Recognition of a Lewinellaceae cAMP-binding domain by a helical minibinder

The target is a cAMP-binding domain from Lewinellaceae, of the kind found in CRP and in the regulatory subunits of cAMP-dependent protein kinases.

Target sequence: MLSPLKTLHDYIQEHQLWQKTIVLKRGDYLHMADDLDDNIYYVVGGTLQSFVLVNDEEQIIRFGYEGDFFTAIDCFISGQPTILYAQAIRKCTLKMIRKSDYIKHIAEQPELSSLWQNIMSWMIIGQLEREIDLLTNDPAERYRRVLERSPRLFQEIPAKYIANYLRMTAETLSRIRRS

Starting binder, 68 residues: MRRKLSPEEREARRRERRRLRRKFERIFEALAERVRESGGLDALFYASALITFILIYLIVLGDDDDDD

Backbone model:
């Protein structure tokens, strides 16, 4: 879904509402667990991962590619410190807008109501699809679901991150891909 | 694990899991409050986010020890 996200980006750009440009080298963190980061980011270039970490084990939640908006969703919604890490998998350039400025200048604008409803509906559907991924016990079915929905992930993301995202070993992923 | 963890290492891992569980619980409470306060698409979005975080919790912490 490029058109509504591009329309949102162009609105922010046209009204000069971007507040900061951030450059991350590969491996740099945008934020870490326990940060209060409720900013909205736009990925101009590069790729981010978002994950939960427990006892040195990562579980990837999502990726952010060029053209995506990216947030610590738990912090943005709840105001609680995030449990998520966001990290550049390769060099990233991001634009940023603060939550307060987004709400004041964009979320409450009547002329953007239809755009916002379309984006919100798309985000709900995306969350539902991920929920179904997480509930799917068969690794081959998880792979098939995600490949159909997000072929870009398999084109742009190194295999070890894909395997983690799909909750399988790299060997299992390799075996499934050959079949 | 290929090597055994010491008792201190096992306890440290349990402490970290308990700490993370409490963080998830705060997020669950906050999202549930957002659902109760909201209507329409907003409520559906917050409810979907809540379910997603519950599933993540079960995946990363679901096989905890009984010593909480």

The site on the target combines nonpolar helical residues (I73, I77, M120, M123, I124, L134 and L135) with the polar Q127 and E131. Strands contribute V52, V54, Q59 and I61, and loops add D34, N55, Q80, I83 and R167. The binder meets this surface with two helices.

All structures and binding outcomes described here are computed rather than measured. Each step alters the best binder so far, called the reference, and is judged against it.

1. E16->P/F24->R/L31->F in the binder is expected to lower affinity for the target sharply. In the reference, these first-helix residues rest against target N55, I83 and I77, respectively, but the variant cannot be placed reliably. Proline may disturb the helix, arginine brings charge to a nonpolar contact, and phenylalanine may crowd its neighbours. Because the substitutions come together, their effects cannot be separated.

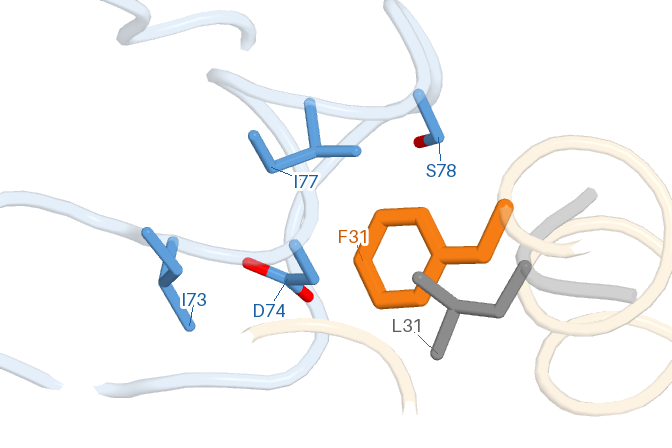
Binder L31->F near target I73, D74, I77 and S78, with the old side chain gray, the new one orange and target residues blue. Only one of the repeated predictions is pictured each time, with dashes for its possible hydrogen bonds; the text goes by what most predictions agree on, which may be fewer bonds.

2. After Y46->M, the binder is predicted to hold the target far more loosely than the reference does. Binder Y46, in the second helix, lies against target I77, and with methionine there is no dependable model of the complex. The chemistry stays largely nonpolar, so hydrophobicity alone seems insufficient. The shape of the ring, or its hydroxyl, may matter.

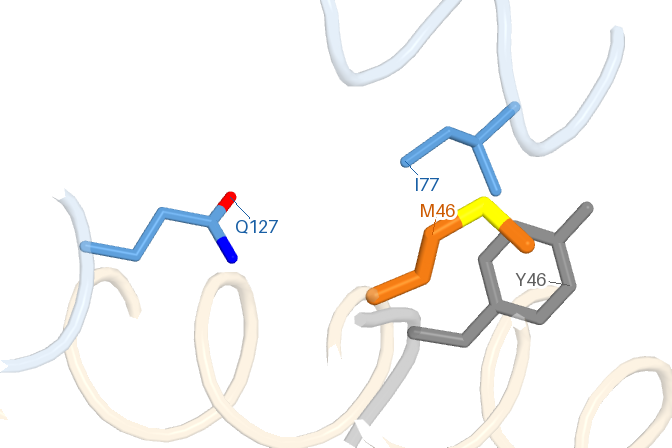
Binder Y46->M, overlaid on the reference pose, with target I77 and Q127.

3. Our model suggests that F45->G severely hinders recognition of the target. Binder F45 projects from the second helix into a patch formed by target I73, I77, M120, M123, I124 and Q127. The glycine variant has no well-defined binding mode. Removing the ring probably leaves this mostly hydrophobic patch unfilled, and glycine may also loosen the helix.

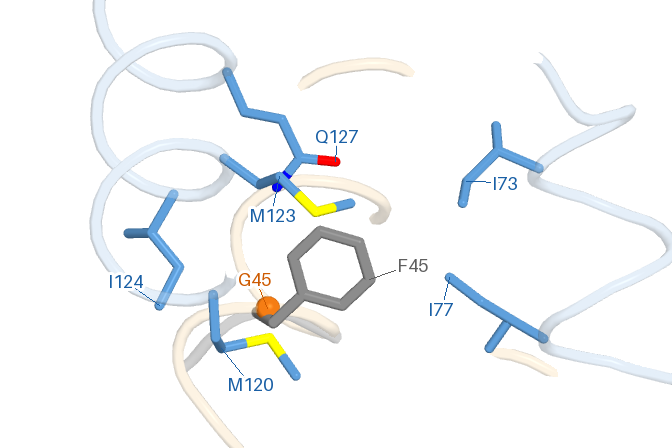
Binder F45->G, overlaid on the reference pose, with target I73, I77, M120, M123, I124 and Q127.

4. S48->H is expected to reduce affinity greatly. Binder S48, about a helical turn beyond F45, sits against target Q127 and hydrogen-bonds to both it and E131. No trustworthy arrangement emerges with histidine. An imidazole ring can also form hydrogen bonds, so the likely difficulty is its size and geometry where the helix runs close to the target.

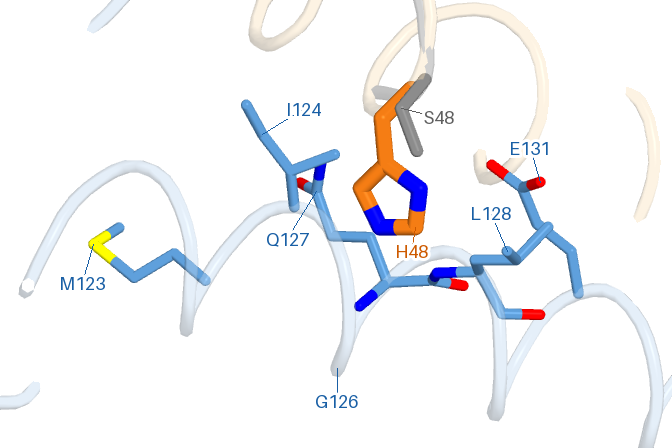
Binder S48->H, overlaid on the reference pose, with target I124, Q127, L128 and E131.

5. With K23->F, the binder's predicted grip is much weaker than that of the reference. Binder K23, in the first helix, forms a salt bridge with target D34 and leans on target I83. Lysine suits this mixed environment because it carries a charge at the end of a hydrocarbon chain. Phenylalanine cannot pair with aspartate and may fit poorly, although the variant's placement is too uncertain to establish a cause.

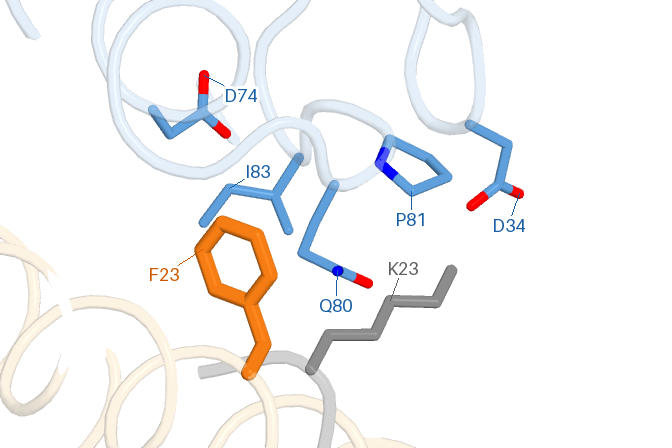
Binder K23->F with target D34, D74, Q80, P81 and I83.

6. Our model suggests that F24->M hinders recognition. Methionine keeps the contact that binder F24 makes with target I83. Elsewhere, binder F45 and S48 stop packing against target Q127, and S48 loses its hydrogen bond to target E131. New contacts from binder E16 to target V54 and binder S48 to target I124 apparently do not compensate. The ring may help set how both helices sit. The starting design remains the reference.

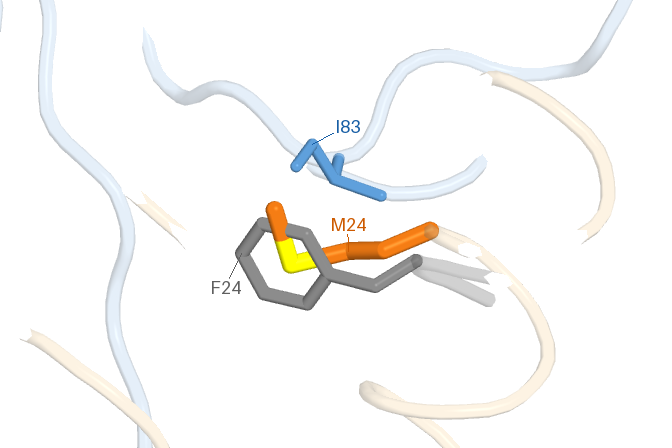
Binder F24->M beside target I83.

7. V60->Y in the binder is expected to raise affinity for the target. Near the end of the second helix, valine touches target V54 and Q59, whereas tyrosine keeps only Q59. Meanwhile, binder F24 gains contact with target V52, and binder A30 with target Q80. A large ring with a polar tip plausibly suits this edge of the site, though the benefit may come from reseating the first helix. This variant becomes the reference.

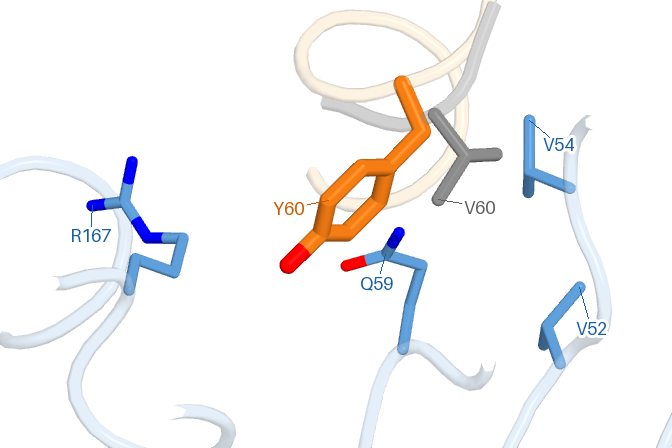
Binder V60->Y with target V52, V54, Q59 and R167.

8. After F24->E/S48->P/Y60->E, the modelled binder holds on far more loosely than the reference, and its position on the target is unresolved. Glutamate replaces both the ring lying on the nonpolar target V52 and I83 and the ring beside target Q59. Proline removes the hydroxyl that bonds to target Q127 and E131 and may kink the second helix. Any of these could contribute.

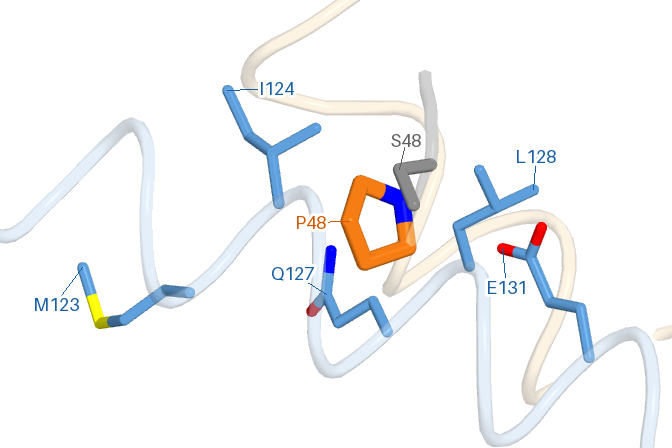
Binder S48->P, overlaid on the reference pose, with target I124, Q127, L128 and E131.

9. Our model suggests that L31->I enhances recognition of the target. Both isomers reach from the first helix to target I77, and the only other difference is that binder L41 loses contact with target I124. The contacts therefore do not explain the gain, though isoleucine's branching may give a closer fit. The substitution is carried forward with Y60.

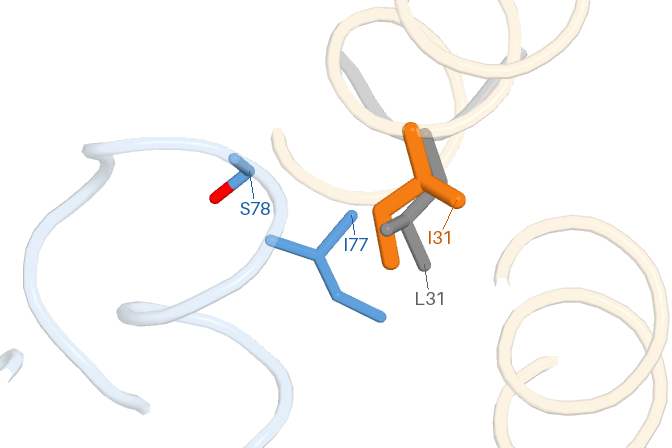
Binder L31->I beside target I77 and S78.

10. I31->F/Y46->K/I51->L is expected to lower affinity substantially. Binder F31 extends beyond target I77 to D74 and S78, binder K46 still meets I77, and binder L51 only grazes target E131, on which isoleucine rested. Binder S48 gains target I124, but binder F24 leaves target V52, and binder F45 and S48 lose their packing on target Q127. Wider contact at one position may thus come at the expense of the overall fit, while lysine adds charge beside a nonpolar residue.

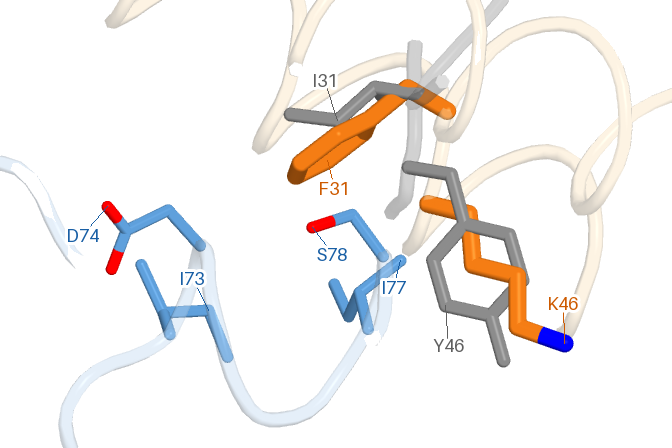
Binder I31->F/Y46->K with target I73, D74, I77 and S78.

11. After I59->V, the binder is predicted to hold the target about as tightly as the reference does. Valine, late in the second helix, preserves the contacts with target L134 and R167, and binder L41 regains target I124. The extra carbon of isoleucine appears dispensable, but the substitution is not kept.

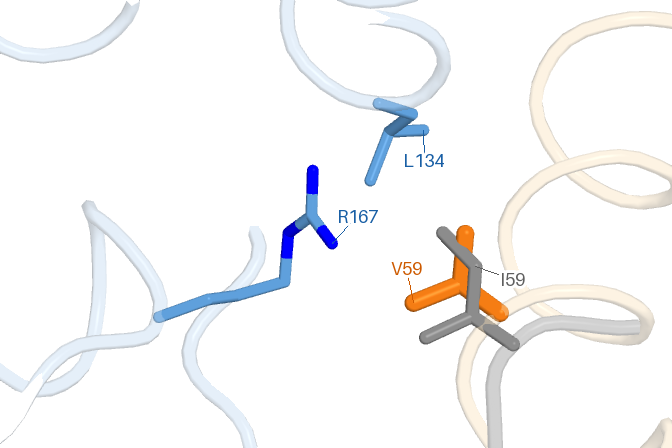
Binder I59->V beside target L134 and R167.

12. Our model suggests that A30->Y/S48->H/A49->H strongly impairs recognition. In the reference, binder A30 lies against target S78 and Q80, binder S48 bonds to target Q127 and E131, and binder A49 just brushes target I77 and Q127. Replacing these small residues with rings yields no credible complex, perhaps through crowding. S48->H was very damaging alone in step 4, so little can be concluded about the other two.

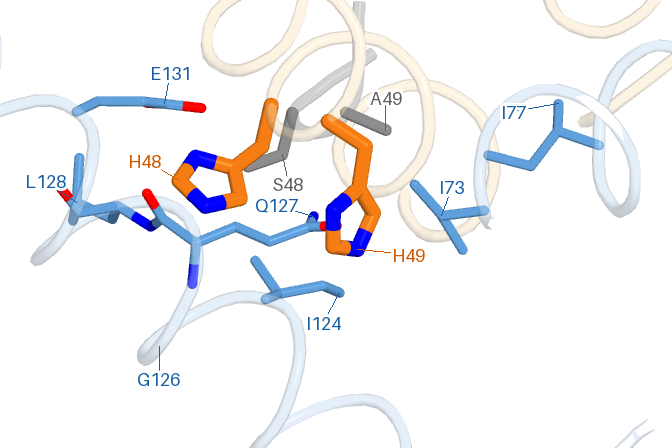
Binder S48->H/A49->H, overlaid on the reference pose, with target I73, I77, Q127 and E131.

13. D42->L/F45->T/Y46->I is expected to cause a large drop in affinity. Binder D42 only skims target W116 and M120, whereas binder F45 covers target I73, M120, M123, I124 and Q127, with a backbone hydrogen bond to the last. Binder Y46 adjoins target I77. The variant's bound geometry is uncertain. Losing the rings is a likely cause, consistent with steps 2 and 3, and the effect of leucine remains unknown.

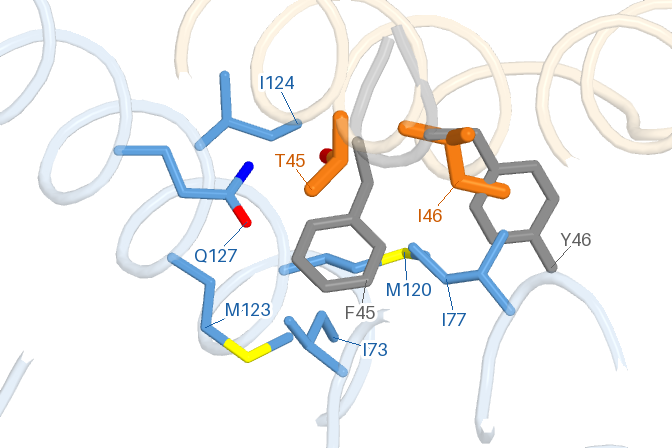
Binder F45->T/Y46->I, overlaid on the reference pose, with target I73, I77, M120, M123 and I124.

14. With I31->L/S48->L/I59->F, the computed hold on the target is far looser than that of the reference, and no clear docking arrangement is found. Leucine at binder position 31 was accommodated beside target I77 in earlier designs, so it probably explains only part of the loss. Stronger suspects are binder L48, which is bulkier than serine and lacks its hydroxyl for target Q127 and E131, and binder F59, which may crowd target L134 and R167.

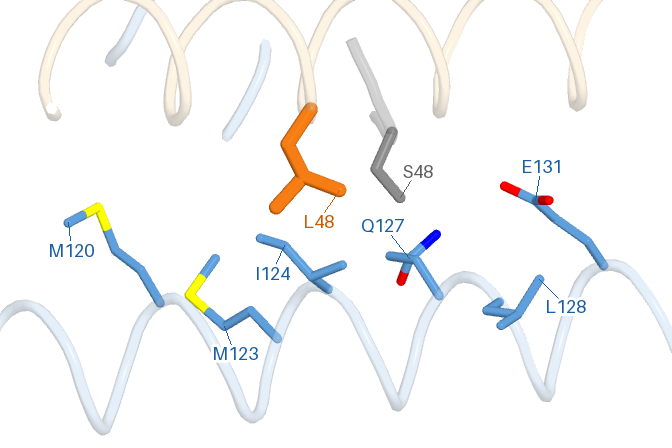
Binder S48->L with target M123, I124, Q127, L128 and E131.

15. Our model suggests that K23->H has little effect on recognition. Histidine gives up the salt bridge to target D34 but stays on target I83, and it also rests on target P81 and hydrogen-bonds to its backbone. One polar interaction seems able to replace another, an option the phenylalanine side chain lacked in step 5. The reference retains lysine.

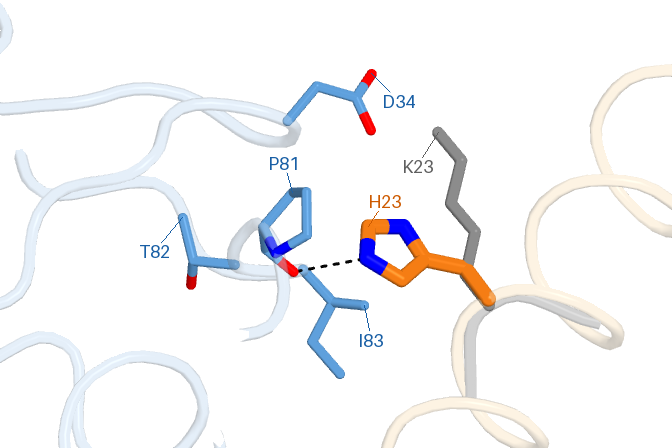
Binder K23->H with target D34, P81, T82 and I83.

16. A30->G/A49->V/D64->P in the binder is expected to raise affinity. Binder V49 settles against target I73 and I77, where alanine hardly reached the surface. Binder G30 keeps only a faint contact with target S78, while binder R26 takes over target Q80. Binder position 64, in a loop, has no persistent target contact before or after. Hydrogen bonds from binder R34 to the target I77 backbone and from binder S48 to target Q127 disappear, as does binder F45's packing on Q127. Better hydrophobic filling by valine may outweigh these losses, but no variant isolates it. All three substitutions are kept.

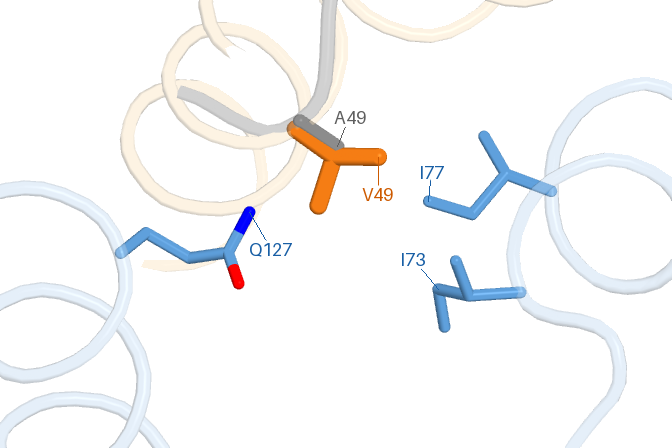
Binder A49->V with target I73, I77 and Q127.

The best design comes from step 16 and differs from the start by A30->G/L31->I/A49->V/V60->Y/D64->P. It is predicted to bind far better than the starting design, and its interface is modelled with confidence.

Final binder: MRRKLSPEEREARRRERRRLRRKFERIFEGIAERVRESGGLDALFYASVLITFILIYLIYLGDPDDDD

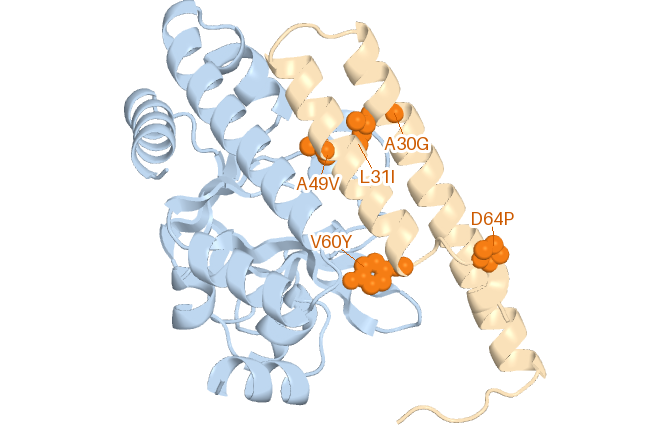
The whole final complex, with the target pale blue, the binder pale orange and the side chains that differ from the start as orange spheres.

Against this target, the predictions favor a closely fitted hydrophobic centre. Binder F45 covers target I73, M120, M123 and I124, while binder I31, Y46 and V49 gather around target I77. Aromatic rings are preferred at binder positions 45 and 46, and also at 24, beside target I83. Isoleucine is preferred to leucine at 31, whereas valine at 49 is supported only in combination. Binder L20, I27, L41, F53, L55 and I56 extend the nonpolar face, and T52 bonds to target Q127 and E131, although none of these was varied.

Around that centre, the predictions favor a small serine at binder position 48, facing target Q127, and a side chain capable of polar bonding, lysine or histidine, at 23. Isoleucine or valine serves at 59, and tyrosine suits 60, where in the final model it touches target V54 and R167 and hydrogen-bonds to target Q59. The clearest changes to avoid are removing the rings at 24, 45 or 46, adding bulk at 48, and placing phenylalanine at 23. Prolines within the helices and new charges on the nonpolar face also look unfavorable, though that evidence comes only from combined substitutions.